The target is a bacterial protein containing the N-terminal domain typical of PadR transcription regulators. Its site combines a helical face, rich in aromatic and aliphatic side chains, with neighbouring strands that carry a tryptophan and a run of arginines.

The target sequence is: MEPIRSQVKRGSAEFAILSVLADQPLHGYEIAKRIERQTQGLLVFNLASLYPLLYRLEKRRWVKASWDTSPQGRRRRHYRLTAAGKKQLAPLRAEWRLFFRALNRLAEVARA

The starting design is a helical minibinder of 91 residues: MSLREILERVREVLERDVEGNPEGDAEEILELLRAYHRRTRNEELEEIAMPMVEQAEEMLENIEAGASTPEDIREDREAIRQMLNYVLARE

Co-folded model of the target and the binder:
């Protein structure tokens, strides 16, 4: 069923975004690059996937966008975790660790 | 103009030469995307429409400030194009 698969994929993407924003505010390009780097190339986002997720996180008030200006005068939106977003991170990490541990056990059994 | 026709027009403007009339083209893109966002009733597509409007606003503001090279504008347009193609596939 497409909706179930999409929900799992969306949830893992939202978790990845919140995780990289925990360290510092980033603009959209930097978020995608940081996720790709920290996952050693396994999670690659194009902007069509990333910006709708950021919009959704902002609507939930877990992320907040603000303007920043480069030394060359370019304005770009930077995203940061809010207090509410920070509160979600620990329980989300716990849920995803449990989920992935369960999947890893299945993968190890199949390979054995 | 139908919602799909609005988006198709944005696609046409995005294909124009960035060294022609980049400010006028950005103004047209923003106006069209704002019209689309105001009229869409699909919650999923609205979640993409607002980011497109925001990217277009940012692009125009930087062009107006003289802070964009042609390559900057190409990158800004590519971001909008990726979101636009996603929405068009679902309209």

Binder helix 3 spans the site. At one end, its E47, I48, M50 and P51 cover target Y51, P52 and Y55. At the other, its E58, E61 and N62 meet target W67 and the arginines R74 to R76. The following loop and helix 4 also engage target R74, and helix 4 reaches back to target L47 and Y51. All structures and binding effects here are computed estimates that still need testing at the bench. Each variant is built on the best design so far, called the parent sequence, and every edit is in the binder.

The first variant combines R11→E, E31→A and Q82→E, and its predicted effect is neutral, so the parent sequence stays. Binder positions 11 and 31 make no lasting contact with the target. Position 82, on helix 4, trades a hydrogen bond to the backbone of target L47 for packing against that residue.

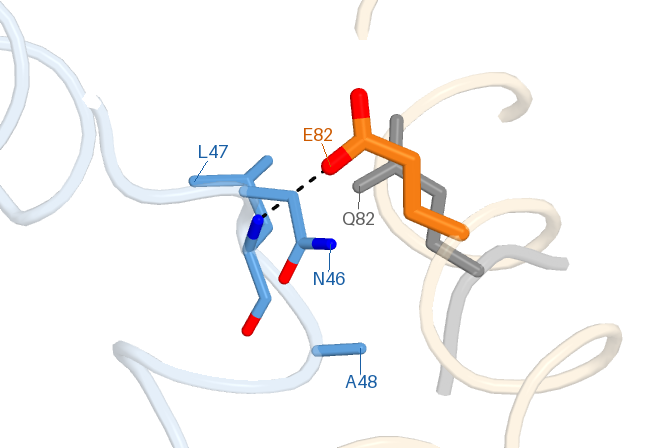
Q82→E beside target N46, L47 and A48, with the old side chain gray, the new one orange and the target residues blue. Dashes in these pictures mark polar contacts in a single prediction; the text goes by what most predictions agree on, which may be fewer bonds.

With E46→D, D72→E and Q82→L, the binder is predicted to bind more weakly. In the parent sequence, E46 grazes target Y55, D72 forms a salt bridge with target R74, and Q82 bonds to the target backbone. Leucine cannot make that side-chain hydrogen bond, and glutamate moves the charge outward, but the variant cannot be placed reliably enough to check either explanation.

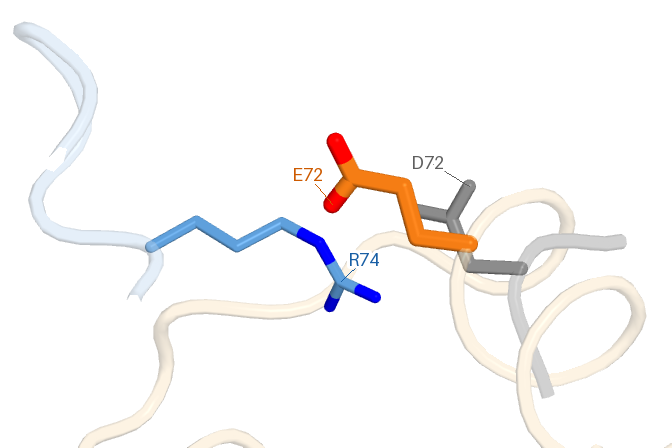
D72→E next to target R74.

E47→W with P51→L has a negative predicted effect. Both original residues rest on target Y55, while binder E47 also pairs with target R56 and binder P51 touches target Y51. The larger side chains may fit this face poorly, though the model gives no dependable arrangement for them.

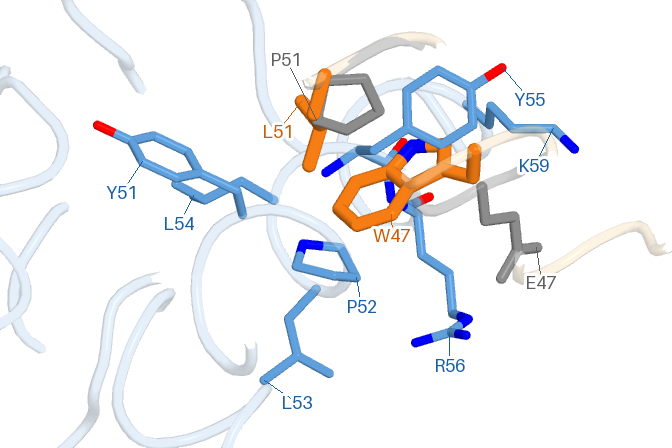
E47→W and P51→L laid onto the parent pose, near target Y51, P52, Y55 and R56.

Predicted binding is essentially unchanged by E46→R, E54→L and A67→V, which are not kept. Binder positions 46 and 54 have at most marginal contact before or after. In the loop, valine keeps alanine's contact with target R74 and adds G73, without a net benefit to the variant.

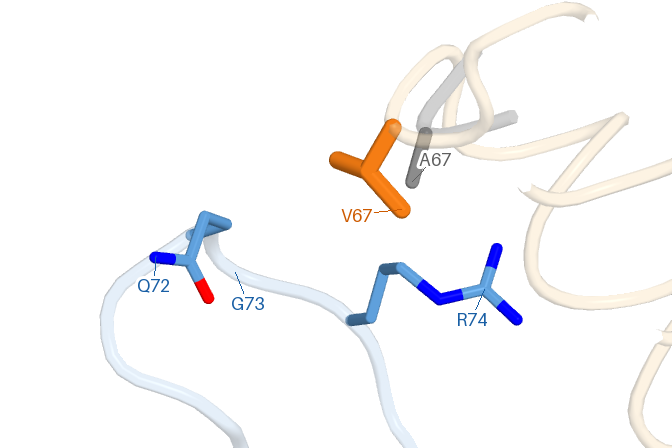
A67→V beside target Q72, G73 and R74.

The variant carrying E47→M and A67→E is predicted to bind more weakly. Methionine gives up the charge that pairs with target R56, and glutamate replaces a small residue lying against target R74. An acid beside an arginine sounds attractive, but the binder's placement becomes uncertain, and neither edit can be singled out.

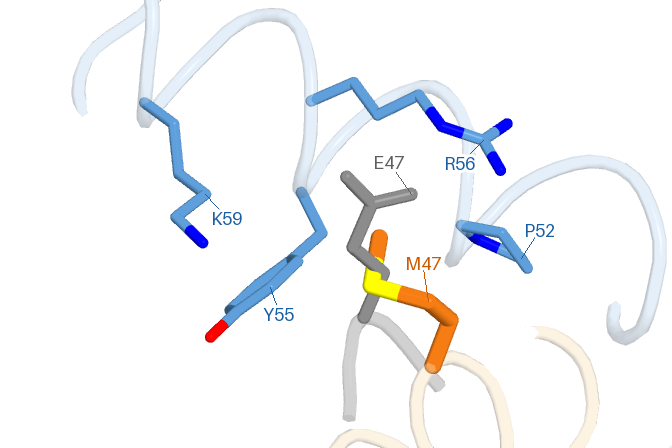
E47→M among target P52, Y55, R56 and K59.

For E44→Q with A79→I, the predicted effect is positive, and both edits enter the parent sequence. Binder position 44 has no persistent target contact in either form. On helix 4, A79 only brushes target L47, whereas isoleucine packs against both L47 and Y51. Filling space beside these hydrophobic side chains is the likely benefit, although the edits are not tested separately.

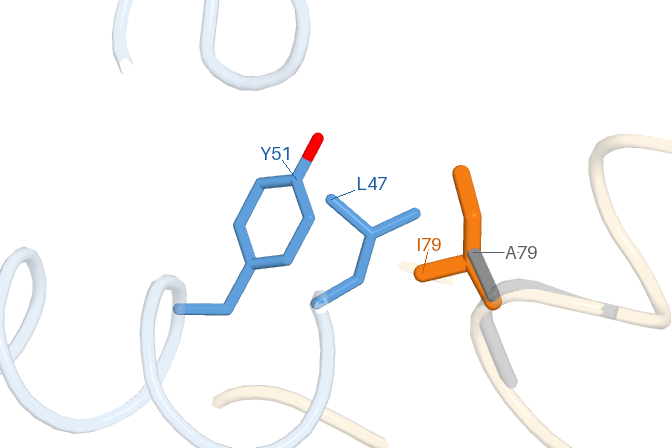
A79→I with target L47 and Y51.

N62→W and I79→L together have a strongly negative predicted effect. Binder N62 lies against target R74 and hydrogen-bonds to the backbone of R75, a geometry that bulky tryptophan is unlikely to reproduce. Leucine keeps position 79 hydrophobic but changes the shape offered to target L47 and Y51. With no trustworthy model of the complex, either could contribute.

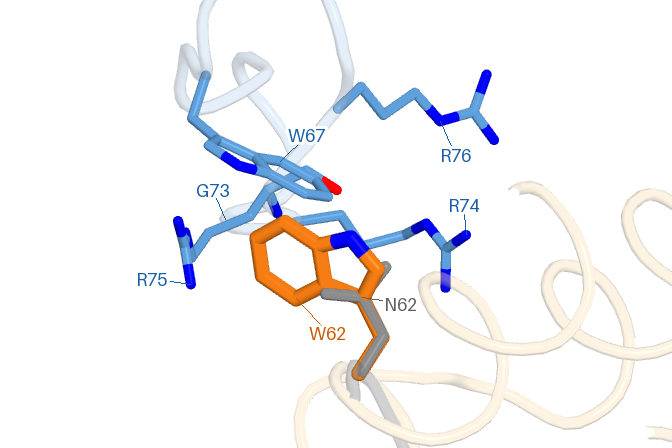
N62→W laid onto the parent pose, near target W67 and G73 to R76.

Pairing P51→A with Q82→E gives a binder predicted to bind more weakly. Binder P51 packs against target Y51 and Y55, but alanine here only skims Y51. Binder E82 retains the contacts with target L47 and adds N46. Since Q82→E was part of a neutral variant, the lost tyrosine packing is the likelier cost in this sequence context.

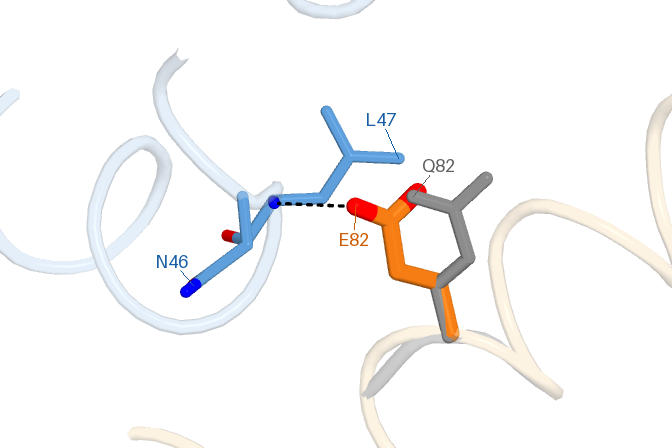
Q82→E by target N46 and L47, with the old binder laid onto the new pose.

With E47→L and E58→S, predicted binding is much weaker. The edits remove the acid that pairs with target R56 and shorten the side chain resting on target W67. Serine may be too small to cover that ring, but no clear binding mode emerges to separate the two effects.

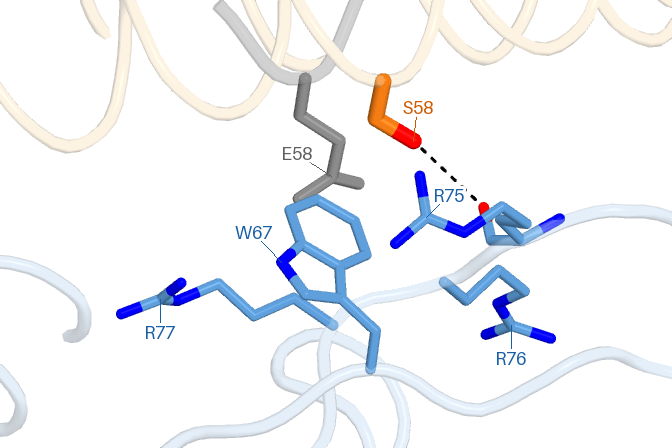
E58→S near target W67, R75, R76 and R77.

The predicted effect of A67→F plus D76→N is strongly negative. Both original residues engage target R74, alanine by packing and aspartate through a salt bridge. Added bulk and lost charge could each disturb the setting of this arginine, although the variant's position on the target is unresolved.

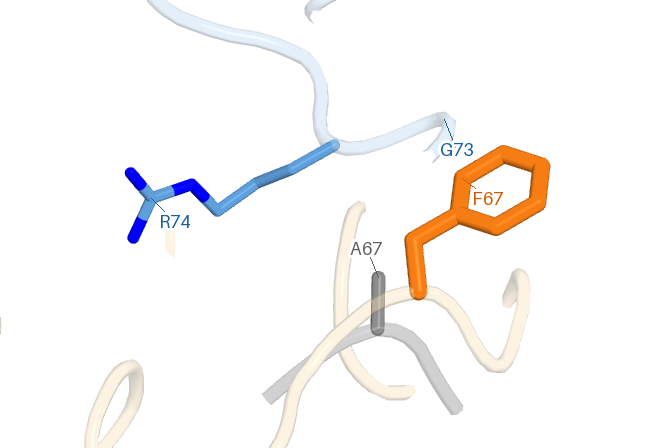
A67→F beside target G73 and R74.

A variant with M50→I, S68→D and D76→W is predicted to bind more weakly. Binder position 50 still touches target Y55. The salt bridge to target R74 passes from binder position 76 to 68, replacing serine's hydrogen bond, while the tryptophan lies against target R76. The new contacts apparently do not make up for the original arrangement.

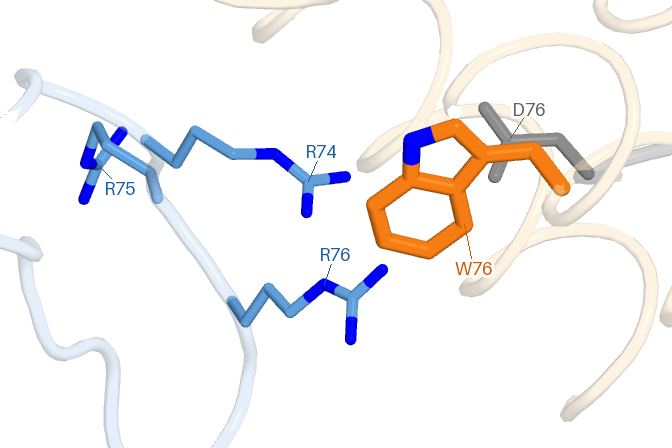
D76→W with target R74, R75 and R76.

Combining E47→L, M50→R and P51→A gives a binder predicted to bind much more tightly, and it becomes the parent sequence. Binder L47 exchanges the salt bridge to target R56 for packing on P52 and Y55, a nonpolar surface suited to leucine. Binder R50 keeps contact with target Y55, and binder A51 touches both Y51 and Y55, its backbone hydrogen-bonding to the latter. Nearby, binder E54 gains packing and a hydrogen bond with target Y55, binder I48 moves from target P52 to A48, and binder Q82 loses its bond to the target backbone.

These changes suggest that helix 3 settles differently around target Y55. Both E47→L and P51→A appeared earlier in variants with negative predicted effects, so a poor combination need not condemn each of its edits.

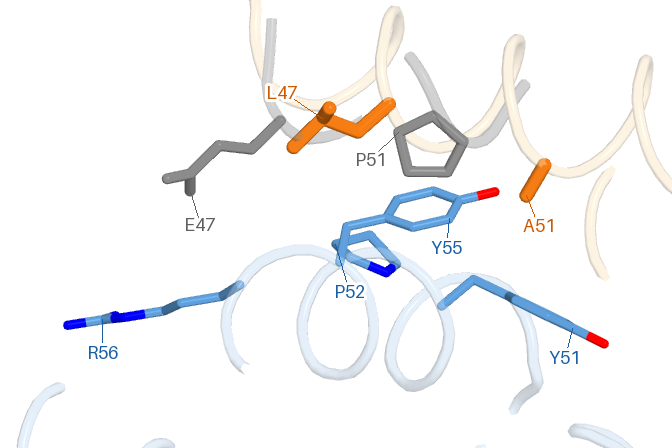
P51→A and E47→L with target Y51, P52, Y55 and R56.

E58→Y, E61→Q and D72→Y have a large negative predicted effect. In the parent sequence, E58 packs on target W67 and R76 and bonds to the backbone of R77, E61 pairs with target R75, and D72 touches target R74. Stripping acids from a surface that faces arginines is a plausible cause, though the variant has no well-defined docking to confirm it.

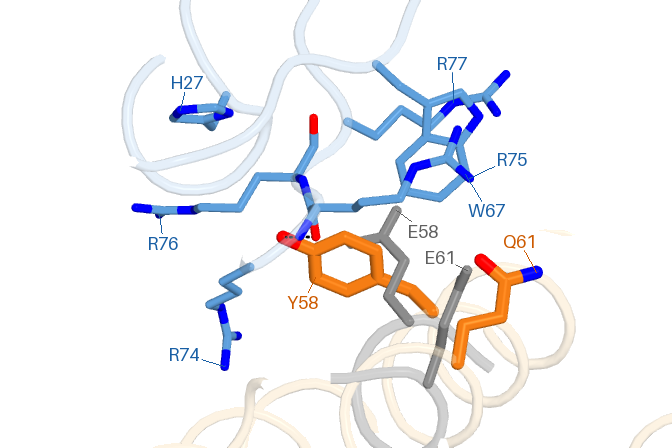
E58→Y and E61→Q near target H27, W67 and R74 to R77.

After I48→V, E58→N and Y86→R, the binder is predicted to bind much more weakly. Binder N58 still touches target W67, but loses R76 and bonds to the backbone of R75 instead of R77. Binder position 48 shifts from target A48 to P52, and position 86 swaps packing on A48 for a bond to its backbone. Binder A51 also loses its hold on target Y55, suggesting a disturbance along the helix.

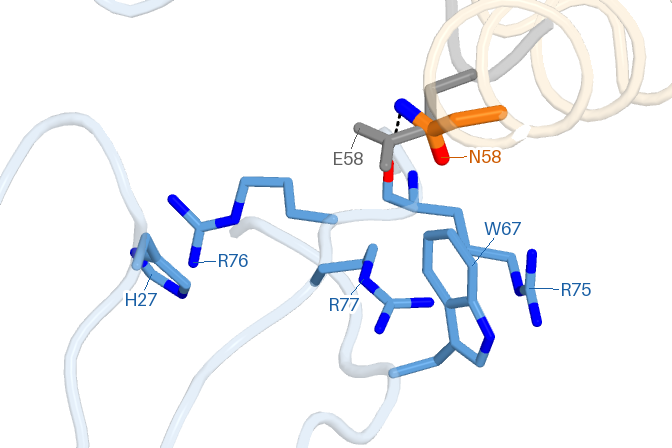
E58→N among target H27, W67, R75, R76 and R77.

Q55→N with A65→R is predicted to bind more tightly, and both edits are carried forward. The shorter amide at binder position 55 keeps its hydrogen bond to target Y51 and adds one to H27. Where A65 had no stable contact, binder R65 bonds to the backbone of target G73 and packs on R75. Binder E58 also gains packing on target R77. Together these gains seem to outweigh placing a positive charge close to target R75.

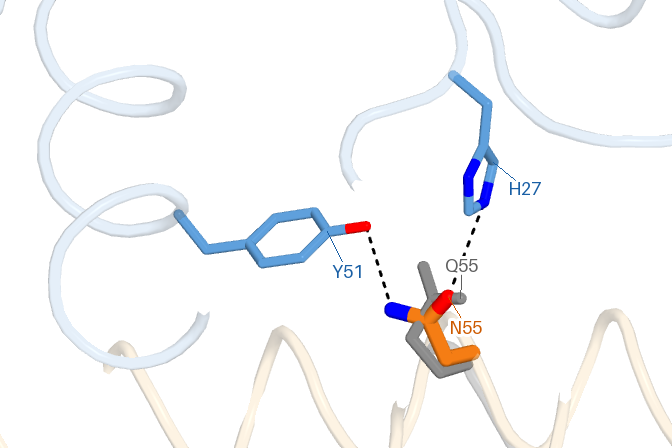
Q55→N with target H27 and Y51.

The predicted effect of R50→V and R65→T is negative. Binder R50 rests on target Y55 and forms a salt bridge with the target's own E58, while binder R65 reaches target G73 and R75. Neither shorter replacement keeps a lasting contact, so reach probably matters. The hydrogen bonds from binder A51 to target Y55 and from binder S68 to target R74 also disappear.

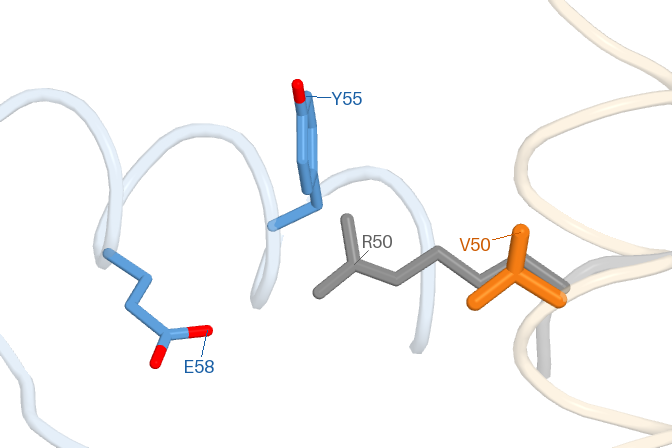
R50→V beside target Y55 and E58.

With E58→D, E61→K and N62→Q, the variant is predicted to bind far more weakly. In the parent sequence, E58 hydrogen-bonds to target H27 and the R77 backbone, pairs with R77's charge, and packs on W67, R76 and R77. Aspartate retains only W67. Lysine forfeits the salt bridge to target R75, and glutamine loses the bond to that residue's backbone. Even edits that conserve chemistry can apparently misplace a polar group by changing its reach.

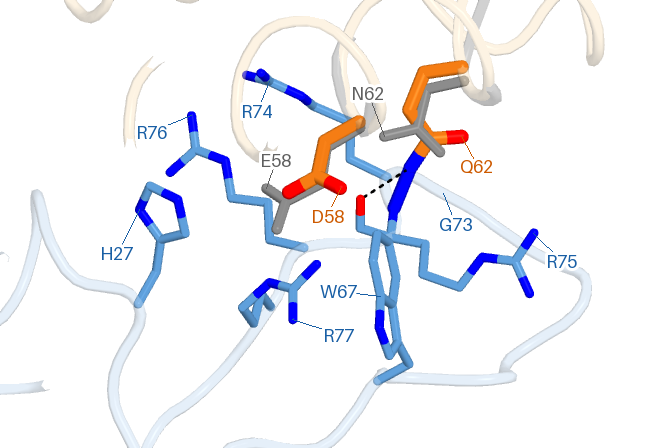
E58→D and N62→Q near target H27, W67 and G73 to R77.

Introducing R50→F, D72→W and D76→F has a strongly negative predicted effect. The rings cannot reproduce the salt bridges from binder R50 to target E58 or from binder D76 to target R74, and tryptophan adds bulk where D72 touches R74. The model finds no reliable placement, so lost charge pairing and crowding remain inferences.

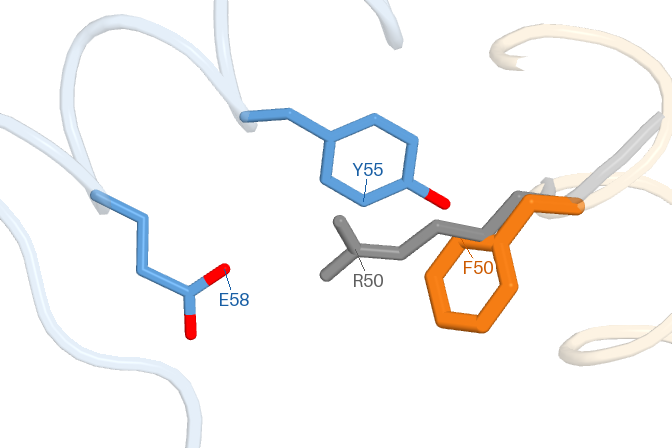
R50→F laid onto the parent pose, by target Y55 and E58.

N55→S, E61→F and A67→G yield a binder predicted to bind more weakly. Serine loses the hydrogen bonds to target H27 and Y51, phenylalanine offers target R75 packing in place of a salt bridge, and glycine gives up most of alanine's contact with target G73 and R74. Binder R65 also loses its bond to G73. The cost may be spread across all three edits.

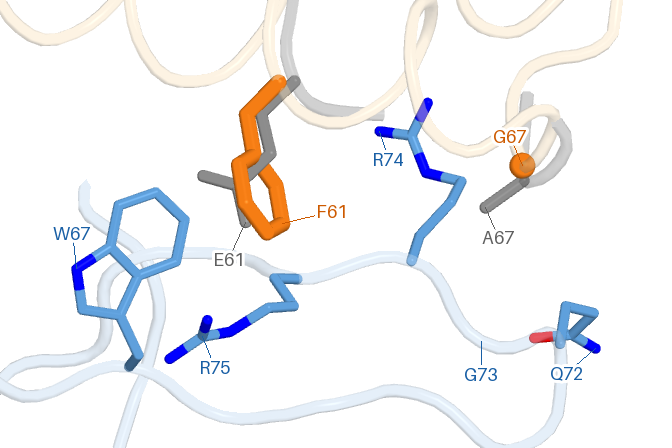
A67→G and E61→F near target W67 and Q72 to R75.

The best design overall carries E44→Q, E47→L, M50→R, P51→A, Q55→N, A65→R and A79→I, and is predicted to bind much more tightly than the start, with a confidently modelled interface. Its sequence is: MSLREILERVREVLERDVEGNPEGDAEEILELLRAYHRRTRNEQLELIARAMVENAEEMLENIERGASTPEDIREDREIIRQMLNYVLARE

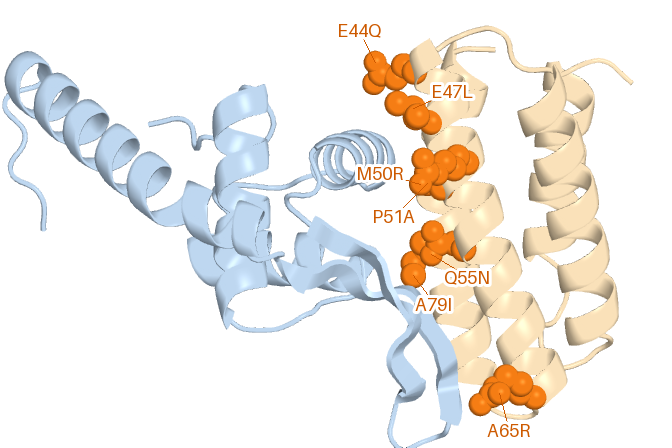
The final complex, with the target pale blue, the binder pale orange and side chains that differ from the start as orange spheres.

Against the target's helical face, the predictions favor close nonpolar packing supported by well-placed polar groups. Binder L47, R50 and A51 are favored as a set around target Y55, with binder E54 adding a hydrogen bond. A short amide at binder position 55 links target H27 and Y51, while hydrophobic I79, M83 and Y86 on helix 4 cover the patch around target L47 and A48.

Against the arginine-rich strand, the predictions favor acids and hydrogen-bonding groups of the proper length: glutamate at binder positions 58 and 61, asparagine at 62, serine at 68 and aspartate at 72 and 76. A long arginine at 65 reaches the target backbone, and a small residue such as alanine or valine suits 67. They disfavor variants that shorten binder E58 or the arginines at 50 and 65, remove the acids facing target R74 and R75, or put aromatic bulk around R74. Because every variant combines edits, these preferences are firmer for groups of residues than for any single position.